Engineer: The target is a Pseudomonas protein with a lysozyme inhibitor LprI-like N-terminal domain, and the site is a mostly helical stretch of its surface.

Target sequence: MRHLALLLLGLCMAISAAESEDPCQQGSAMAANLCHGPAWQAAEDELQRSYDRLLSHFKEYEPELVVELRDAQRSWIRQREQSCSLYARSRVQGSPWTGFWAAQCMAEQARARAAWLKTMLEDEL

Starting minibinder, 64 residues: MTYSELLERFKEALDKFYALIVEMAESGEASDAEVLKLFALHRKAQNIEYELRYVDEDDEDEEE

Folding the sequences together gives this model.
């Protein structure tokens, strides 16, 4: 009887936890990373697609710009890492949330860069 | 930095990441310092992978 009551109480707690399994609702840095991870990956993938489209255009129509585009993108990637490290550390240091803020910053800058690369290609047309 | 150099740095970061996971599993503990180091290693590996996306693996001049 007492063991059954403890099991039922544990079951109720487990059901409640299952209903709030959304990582965005957990409030921890690990949960926040799980919640936002797919969106961060999608931003990086869109950046790569935008870059690849512009690169393909230059290879076909303006091959003299291929090296310049590749060099600019590599320089931007390194600059983004430095900028987002600075940003994240300005928010908090020595915390799992430092990593979250860095990743969020990286994804936001990826979206902005992708838009800029898309605009550059559209202007070529 | 060349593709081969970046790839070596990527593998090194991954090796350290998994070595730390094994160490934590063997001890049965996850100290705050170990967790922070694990996050840092994971992010380092991710940032190197982002760089690798834009480096031509055949971008070497063998004529020199």
């Amino acid at each position: 009887m007492r063991h059954l009551a403890l099991l039922l109480l544990g079951l109720c707690m487990a059901i409640s936890a299952a209903e709030s399994e959304d990582p965005c609702q957990q409030g921890s840095a690990m949960a926040a990373n799980l919640c936002h991870g797919p969106a961060w990956q999608a931003a990086e993938d869109e950046l790569q697609r935008s870059y690849d489209r512009l690169l393909s255009h230059f290879k076909e129509y303006e091959p003299e710009l291929v090296v310049e585009l590749r060099d600019a993108q590599r320089s931007w990637i390194r600059q983004r890492e430095q900028s987002c490290s600075l940003y994240a550390r300005s928010r908090v240091q020595g915390s799992p949330w430092t990593g979250f803020w860095a990743a969020q910053c990286m994804a936001e800058q990826a979206r902005a860069r992708a838009a800029w690369l898309k605009t550059m290609l559209e202007d070529e047309l | 930095m060349t593709y081969s150099e970046l790839l070596e740095r990527f593998k090194e970061a991954l090796d350290k990441f998994y070595a730390l996971i094994v160490e934590m599993a063997e001890s049965g503990e996850a100290s705050d310092a170990e967790v922070l180091k694990l996050f840092a290693l994971h992010r380092k590996a991710q940032n190197i992978e982002y760089e690798l996306r834009y480096v031509d693996e055949d971008d070497e001049d063998e004529e020199e």

Analyst: All structures and binding effects here are computed predictions, not measurements. Each variant is scored against the template, meaning the best design so far.

Engineer: The first change is R to T at position 43, in the binder's second helix. The arginine rests against target G99, A102 and A103. What happens?

Analyst: The variant is superior by the score and becomes the template. The binder adopts a different pose, with T43 against target M106. A short, uncharged side chain may allow a fit that the long arginine does not.

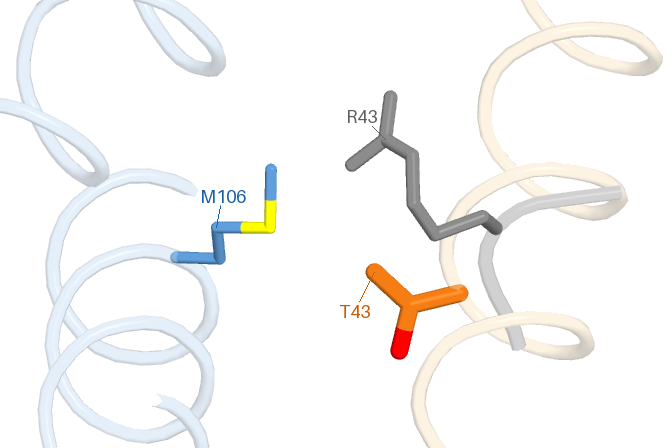
R to T at position 43 near target M106, with the old binder overlaid on the new pose; the old side chain is gray, the new one orange and target residues blue. Here and below, any dashes link polar atoms that lie close in one sampled model; the text follows the consensus of the predictions, so the two can differ.

Engineer: What about Y to K at position 18, in the first helix? The tyrosine lies against target Q41.

Analyst: That is predicted to diminish binding, so Y18 stays. The pose shifts and the lysine finds no lasting partner. The ring probably offers a broad surface that a flexible chain cannot replace.

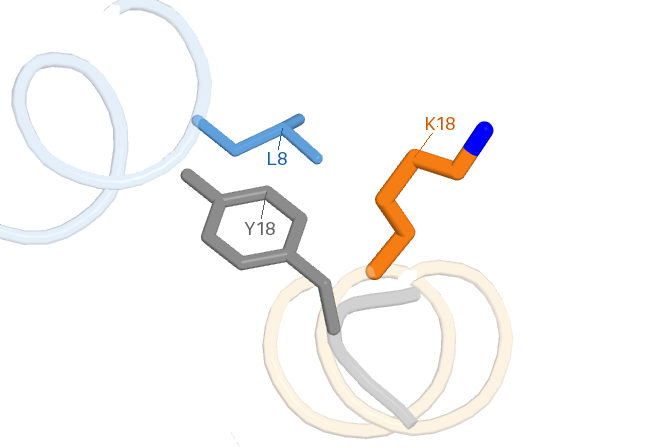
Y to K at position 18, with target L8 and the old binder overlaid on the new pose.

Engineer: And H to F at position 42, in the second helix, where histidine only grazes target Q41?

Analyst: The predicted effect is negative, and H42 stays. Phenylalanine sits more fully against Q41, and binder Y54 gains a hydrogen bond to target Q48. However, binder T43, Y50 and E51 lose their respective contacts with target M106, L47 and R78, which may outweigh those gains.

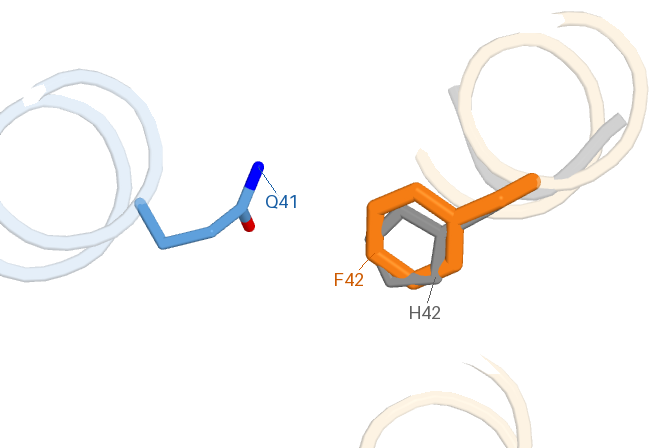
H to F at position 42, beside target Q41.

Engineer: Take E to Y at position 26 with D to N at position 56. Binder E26, in the first helix, has no stable contact, while D56, in the third, forms a salt bridge with target R70.

Analyst: The pair is predicted to boost binding, and both enter the template. Y26 meets target L34. N56 lies against target V67 and R70, hydrogen bonding to the V67 backbone and to D71. The ring may cover exposed hydrophobic surface, and the amide can donate hydrogen bonds that aspartate cannot, but their contributions are not separated.

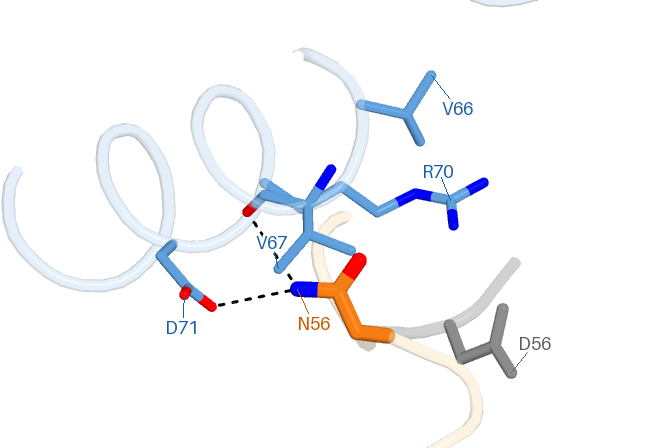
D to N at position 56, among target V66, V67, R70 and D71.

Engineer: How about V to A at position 22 with E to Q at position 62? The valine touches target L34, and the glutamate, near the binder's end, has no regular partner.

Analyst: This variant is far inferior by the score and is dropped. It has no reliable placement on the target. Alanine may be too small to cover L34, though either change could be responsible.

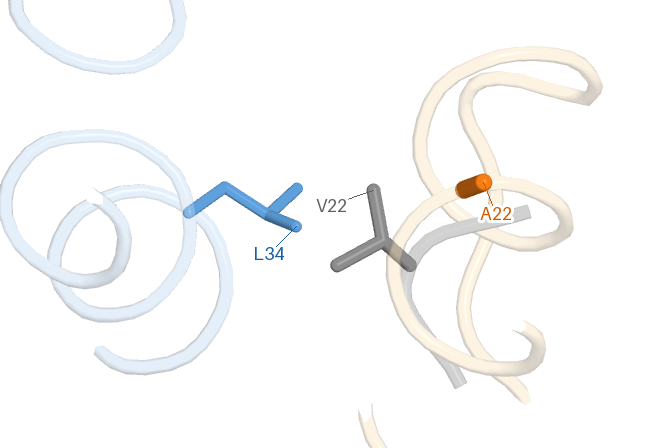
V to A at position 22 near target L34, overlaid on the template's pose.

Engineer: What does K to R at position 11 do? This first-helix lysine makes a salt bridge with target D45 and touches Q48.

Analyst: It is predicted to be neutral, so the template keeps K11. Arginine hydrogen bonds to Q48 but lacks the salt bridge, plausibly an even trade of polar contacts.

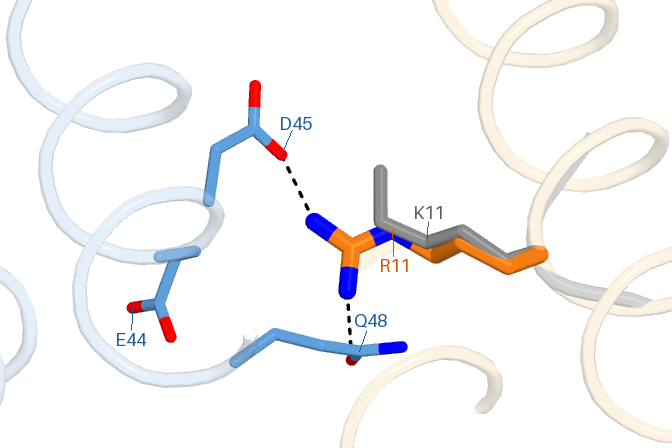
K to R at position 11, with target E44, D45 and Q48.

Engineer: And D to L at position 32, where the second-helix aspartate lies against target M30?

Analyst: That is predicted to be strongly deleterious, and D32 stays. The binder sits differently, with leucine only brushing target G94 and P96. Leucine might seem a natural partner for methionine, but aspartate may help stabilize the start of its own helix.

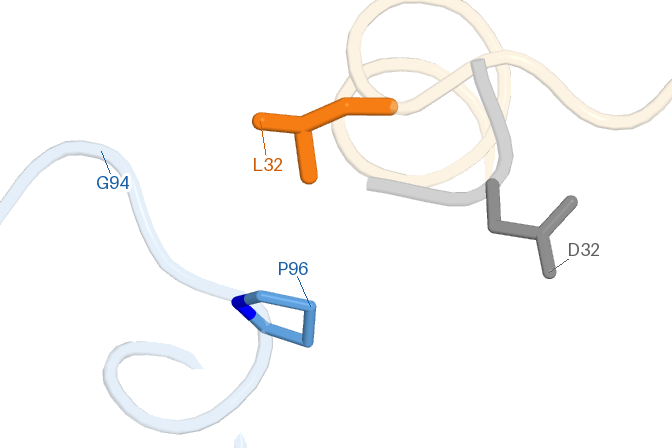
D to L at position 32, with target G94 and P96 and the old binder overlaid on the new pose.

Engineer: Consider V to W at position 22 with E to D at position 62. Again, the valine contacts target L34 and the glutamate has no fixed partner.

Analyst: The predicted effect is strongly negative, and neither is kept. No dependable pose emerges. Tryptophan could crowd the interface, but its effect cannot be separated from that of the shorter acid.

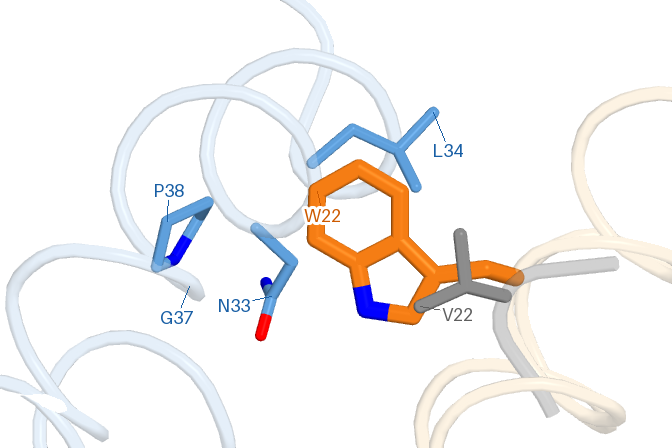
V to W at position 22, with target N33, L34, G37 and P38.

Engineer: What about Y to Q at position 54 with N to A at position 56? The second-helix tyrosine nestles among target Y51, Q73, R74 and I77, hydrogen bonding to Q73. The asparagine engages target V67, R70 and D71.

Analyst: The pair is predicted to diminish binding greatly, so the template stands. Q54 hydrogen bonds to target Y51 and still touches Q73 and R74, but not I77, while A56 holds no contact. Binder K44 gains a salt bridge to target E81, yet contacts from binder L36, T43 and R53 are lost. Both smaller side chains may loosen the fit.

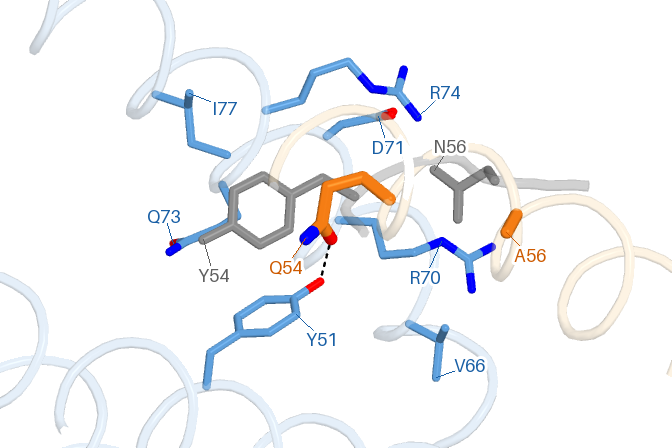
Y to Q at position 54 and N to A at position 56, with target Y51, R70, D71, Q73, R74 and I77.

Engineer: Suppose D to W at position 32 accompanies Y to E at position 54. The aspartate touches target M30, and the tyrosine occupies the pocket of target Y51, Q73, R74 and I77.

Analyst: The variant is far inferior by the score and is set aside. Its pose is uncertain. Placing a charge in that pocket is probably costly, and the bulky tryptophan may also interfere.

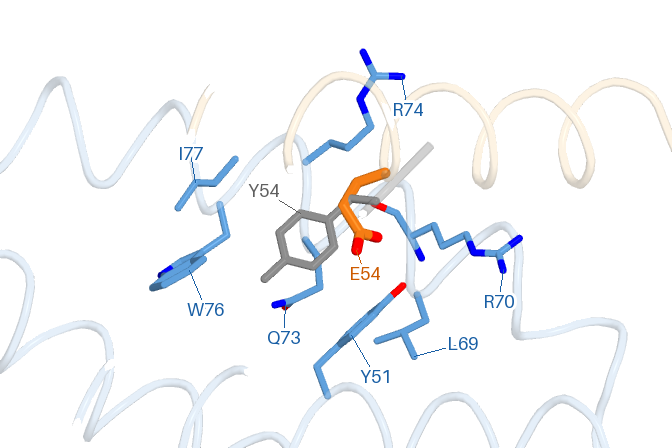
Y to E at position 54, overlaid on the template's pose, with target Y51, Q73, R74 and I77.

Engineer: From those same contacts, what follows from D to T at position 32 with Y to K at position 54?

Analyst: The predicted effect is strongly negative, leaving the template as it is. The binder cannot be placed with confidence. Lysine may be a poor stand-in for a flat ring, although losing D32 could also account for the result.

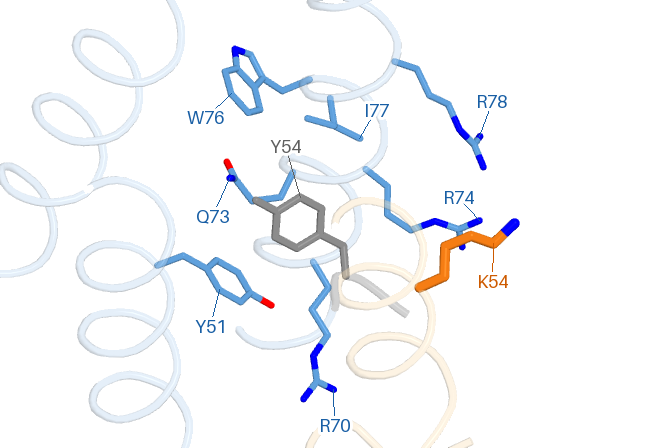
Y to K at position 54, overlaid on the template's pose, with target Y51, Q73, R74 and I77.

Engineer: And Y to T at position 54 with V to Y at position 55? Binder Y54 fills that pocket, while the loop valine just skims target R70 and R74.

Analyst: Together they are predicted to be highly deleterious and are discarded. There is no trustworthy pose to inspect. A ring one position along apparently cannot substitute, and it may cause trouble of its own.

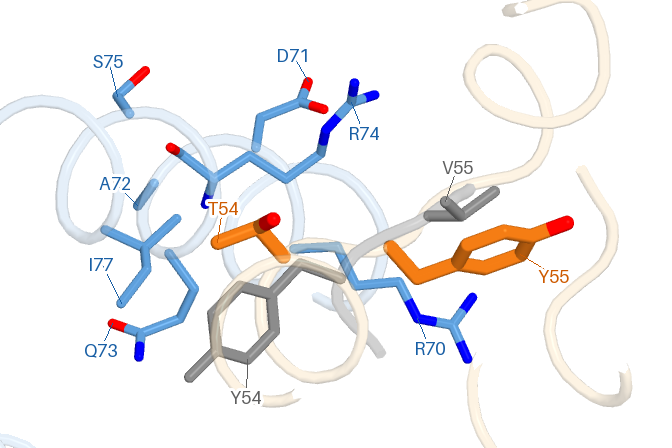
Y to T at position 54 and V to Y at position 55, overlaid on the template's pose, with target R70, Q73, R74 and I77.

Engineer: What about E to P at position 62 alone? The glutamate makes no persistent contact with the target.

Analyst: It is predicted to diminish binding sharply, so E62 stays. No clear pose results, and the contacts do not explain why. Proline may disrupt the third helix. This sensitivity also cautions against blaming position 22 alone for the earlier paired results.

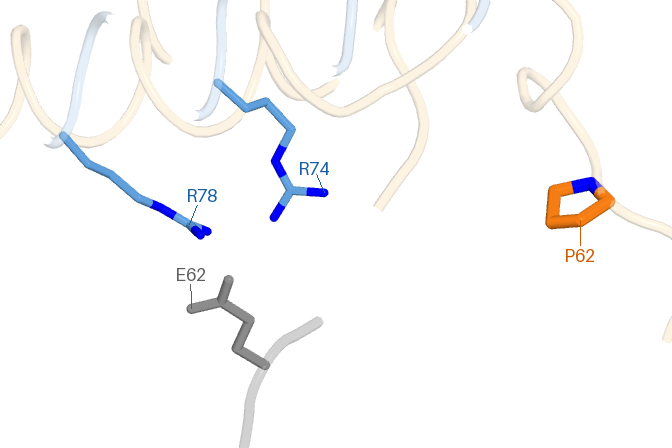
E to P at position 62, overlaid on the template's pose, with target R74 and R78.

Engineer: Take N to Q at position 47 with E to H at position 49, both in the second helix. The asparagine hydrogen bonds to target R80, and the glutamate has no consistent partner.

Analyst: The pair is predicted to be beneficial, and both join the template. Q47 hydrogen bonds to the backbone of target I77 and rests against E81, while H49 lightly touches target Q48. Glutamine's extra reach may help, as may removing an acid from a very acidic binder, but neither is isolated. The gain comes despite binder E8 now lying near the like-charged target D52.

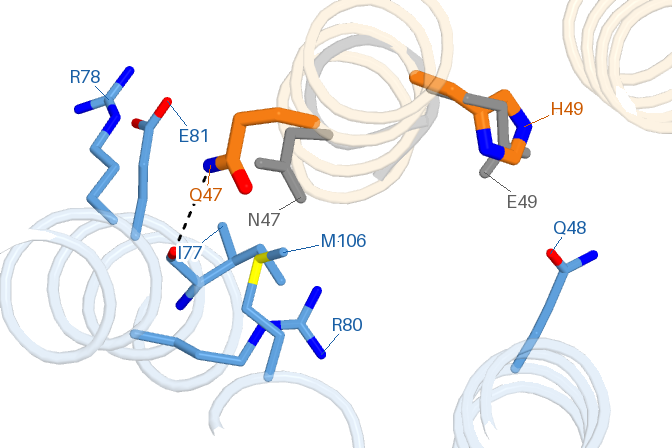
N to Q at position 47 and E to H at position 49, with target Q48, I77, R80 and E81.

Engineer: How about V to M at position 55 with N to L at position 56? The valine grazes target R70 and R74. The asparagine touches target R70 and hydrogen bonds to D71 and the V67 backbone.

Analyst: The variant is about level by the score, and the template is unchanged. M55 makes the same glancing contacts, while L56 hydrogen bonds through its backbone to target R70. The asparagine's bonds therefore seem replaceable, at least alongside methionine.

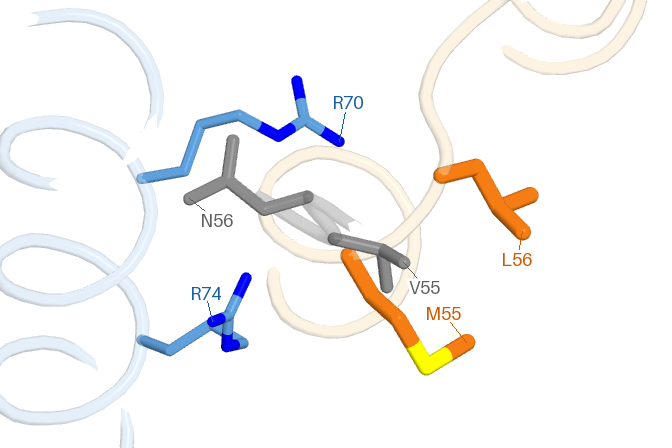
V to M at position 55 and N to L at position 56, with target R70 and R74 and the old binder overlaid on the new pose.

Engineer: What does Y to W at position 54 do? The tyrosine sits among target Y51, Q73, R74 and I77, with a hydrogen bond to Q73 and another from its backbone to R74.

Analyst: The predicted effect is strongly negative, so Y54 stays. Tryptophan touches target L47, Y51, Q73, W76 and I77 but makes neither hydrogen bond. Binder Y50 and V55 gain contacts, while R53 loses target Y51 and N56 loses target V67. The larger ring probably displaces its neighbors, so being aromatic seems insufficient.

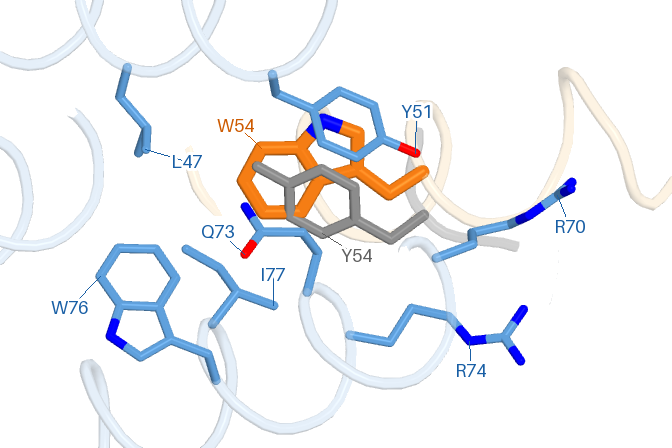
Y to W at position 54, among target L47, Y51, Q73, R74, W76 and I77.

Engineer: And Q to K at position 47 with Y to P at position 54? The glutamine contacts target I77 and E81, and the tyrosine has the contacts just described.

Analyst: This variant is far inferior by the score and is not retained. Its position on the target is unresolved. Proline removes the ring and may distort the helix, though lysine could contribute too.

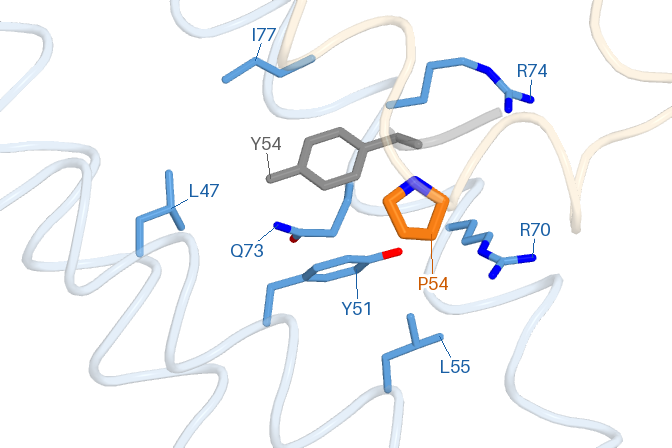
Y to P at position 54, overlaid on the template's pose, with target Y51, Q73, R74 and I77.

Engineer: Consider Y to H at position 18 with Y to N at position 54. Binder Y18 lies over target G37 and Q41, and Y54 is in its usual pocket.

Analyst: The pair is predicted to be strongly deleterious, and both tyrosines stay. H18 scarcely reaches Q41. N54 hydrogen bonds to target Y51 and touches Q73 and R74, but misses I77. Binder T43 and R53 also lose contact with target M106 and Y51, respectively. Reduced packing at either changed position could explain the drop.

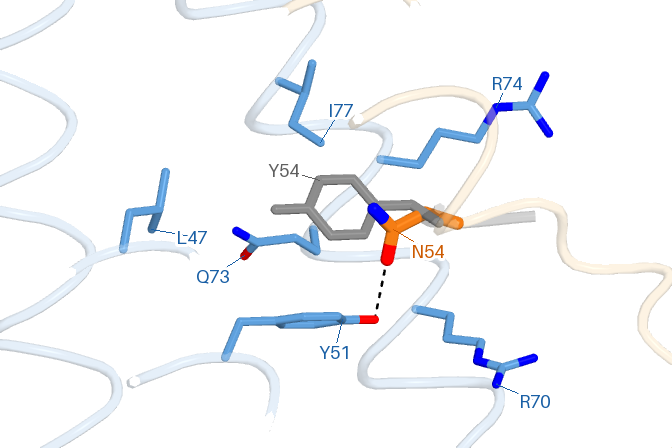
Y to N at position 54, with target Y51, Q73, R74 and I77.

Engineer: Which design comes out best overall?

Analyst: The one carrying Y26, T43, Q47, H49 and N56. It is far superior to the start by the score, and its interface is predicted with confidence.

Final sequence: MTYSELLERFKEALDKFYALIVEMAYSGEASDAEVLKLFALHTKAQQIHYELRYVNEDDEDEEE

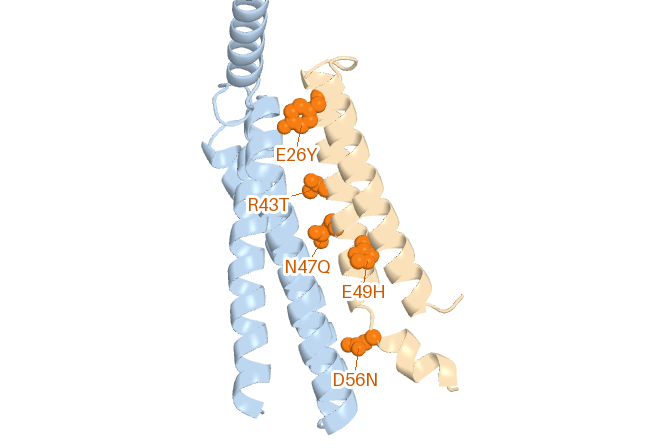
The whole final complex, with the target pale blue, the binder pale orange and side chains that differ from the start as orange spheres.

Engineer: What does this target want from a binder?

Analyst: The predictions favor tyrosine at binder position 54, fitting among target Y51, Q73, R74 and I77 and hydrogen bonding there. Every variant replacing it fares far worse, although only tryptophan appears alone. Nearby, binder Y50 hydrogen bonds to target E44, and binder K11, E51 and R53 form salt bridges with target D45, R78 and D52, respectively.

They also favor a small threonine at 43 against target M106, tyrosine at 18 over target Q41, and aspartate at 32. Binder V22, A25 and Y26 cover target L34 with nonpolar surface, as V35 and L36 do for target M30. Neutral amides suit positions 47 and 56, though their support, like that for Y26 and H49, comes from paired changes, and N56 appears replaceable.

The predictions argue against lysine at 18, leucine at 32, phenylalanine at 42, a larger ring at 54 and proline at 62. Added hydrophobic bulk is no guarantee of better predicted binding, and even a position with no lasting target contact can matter.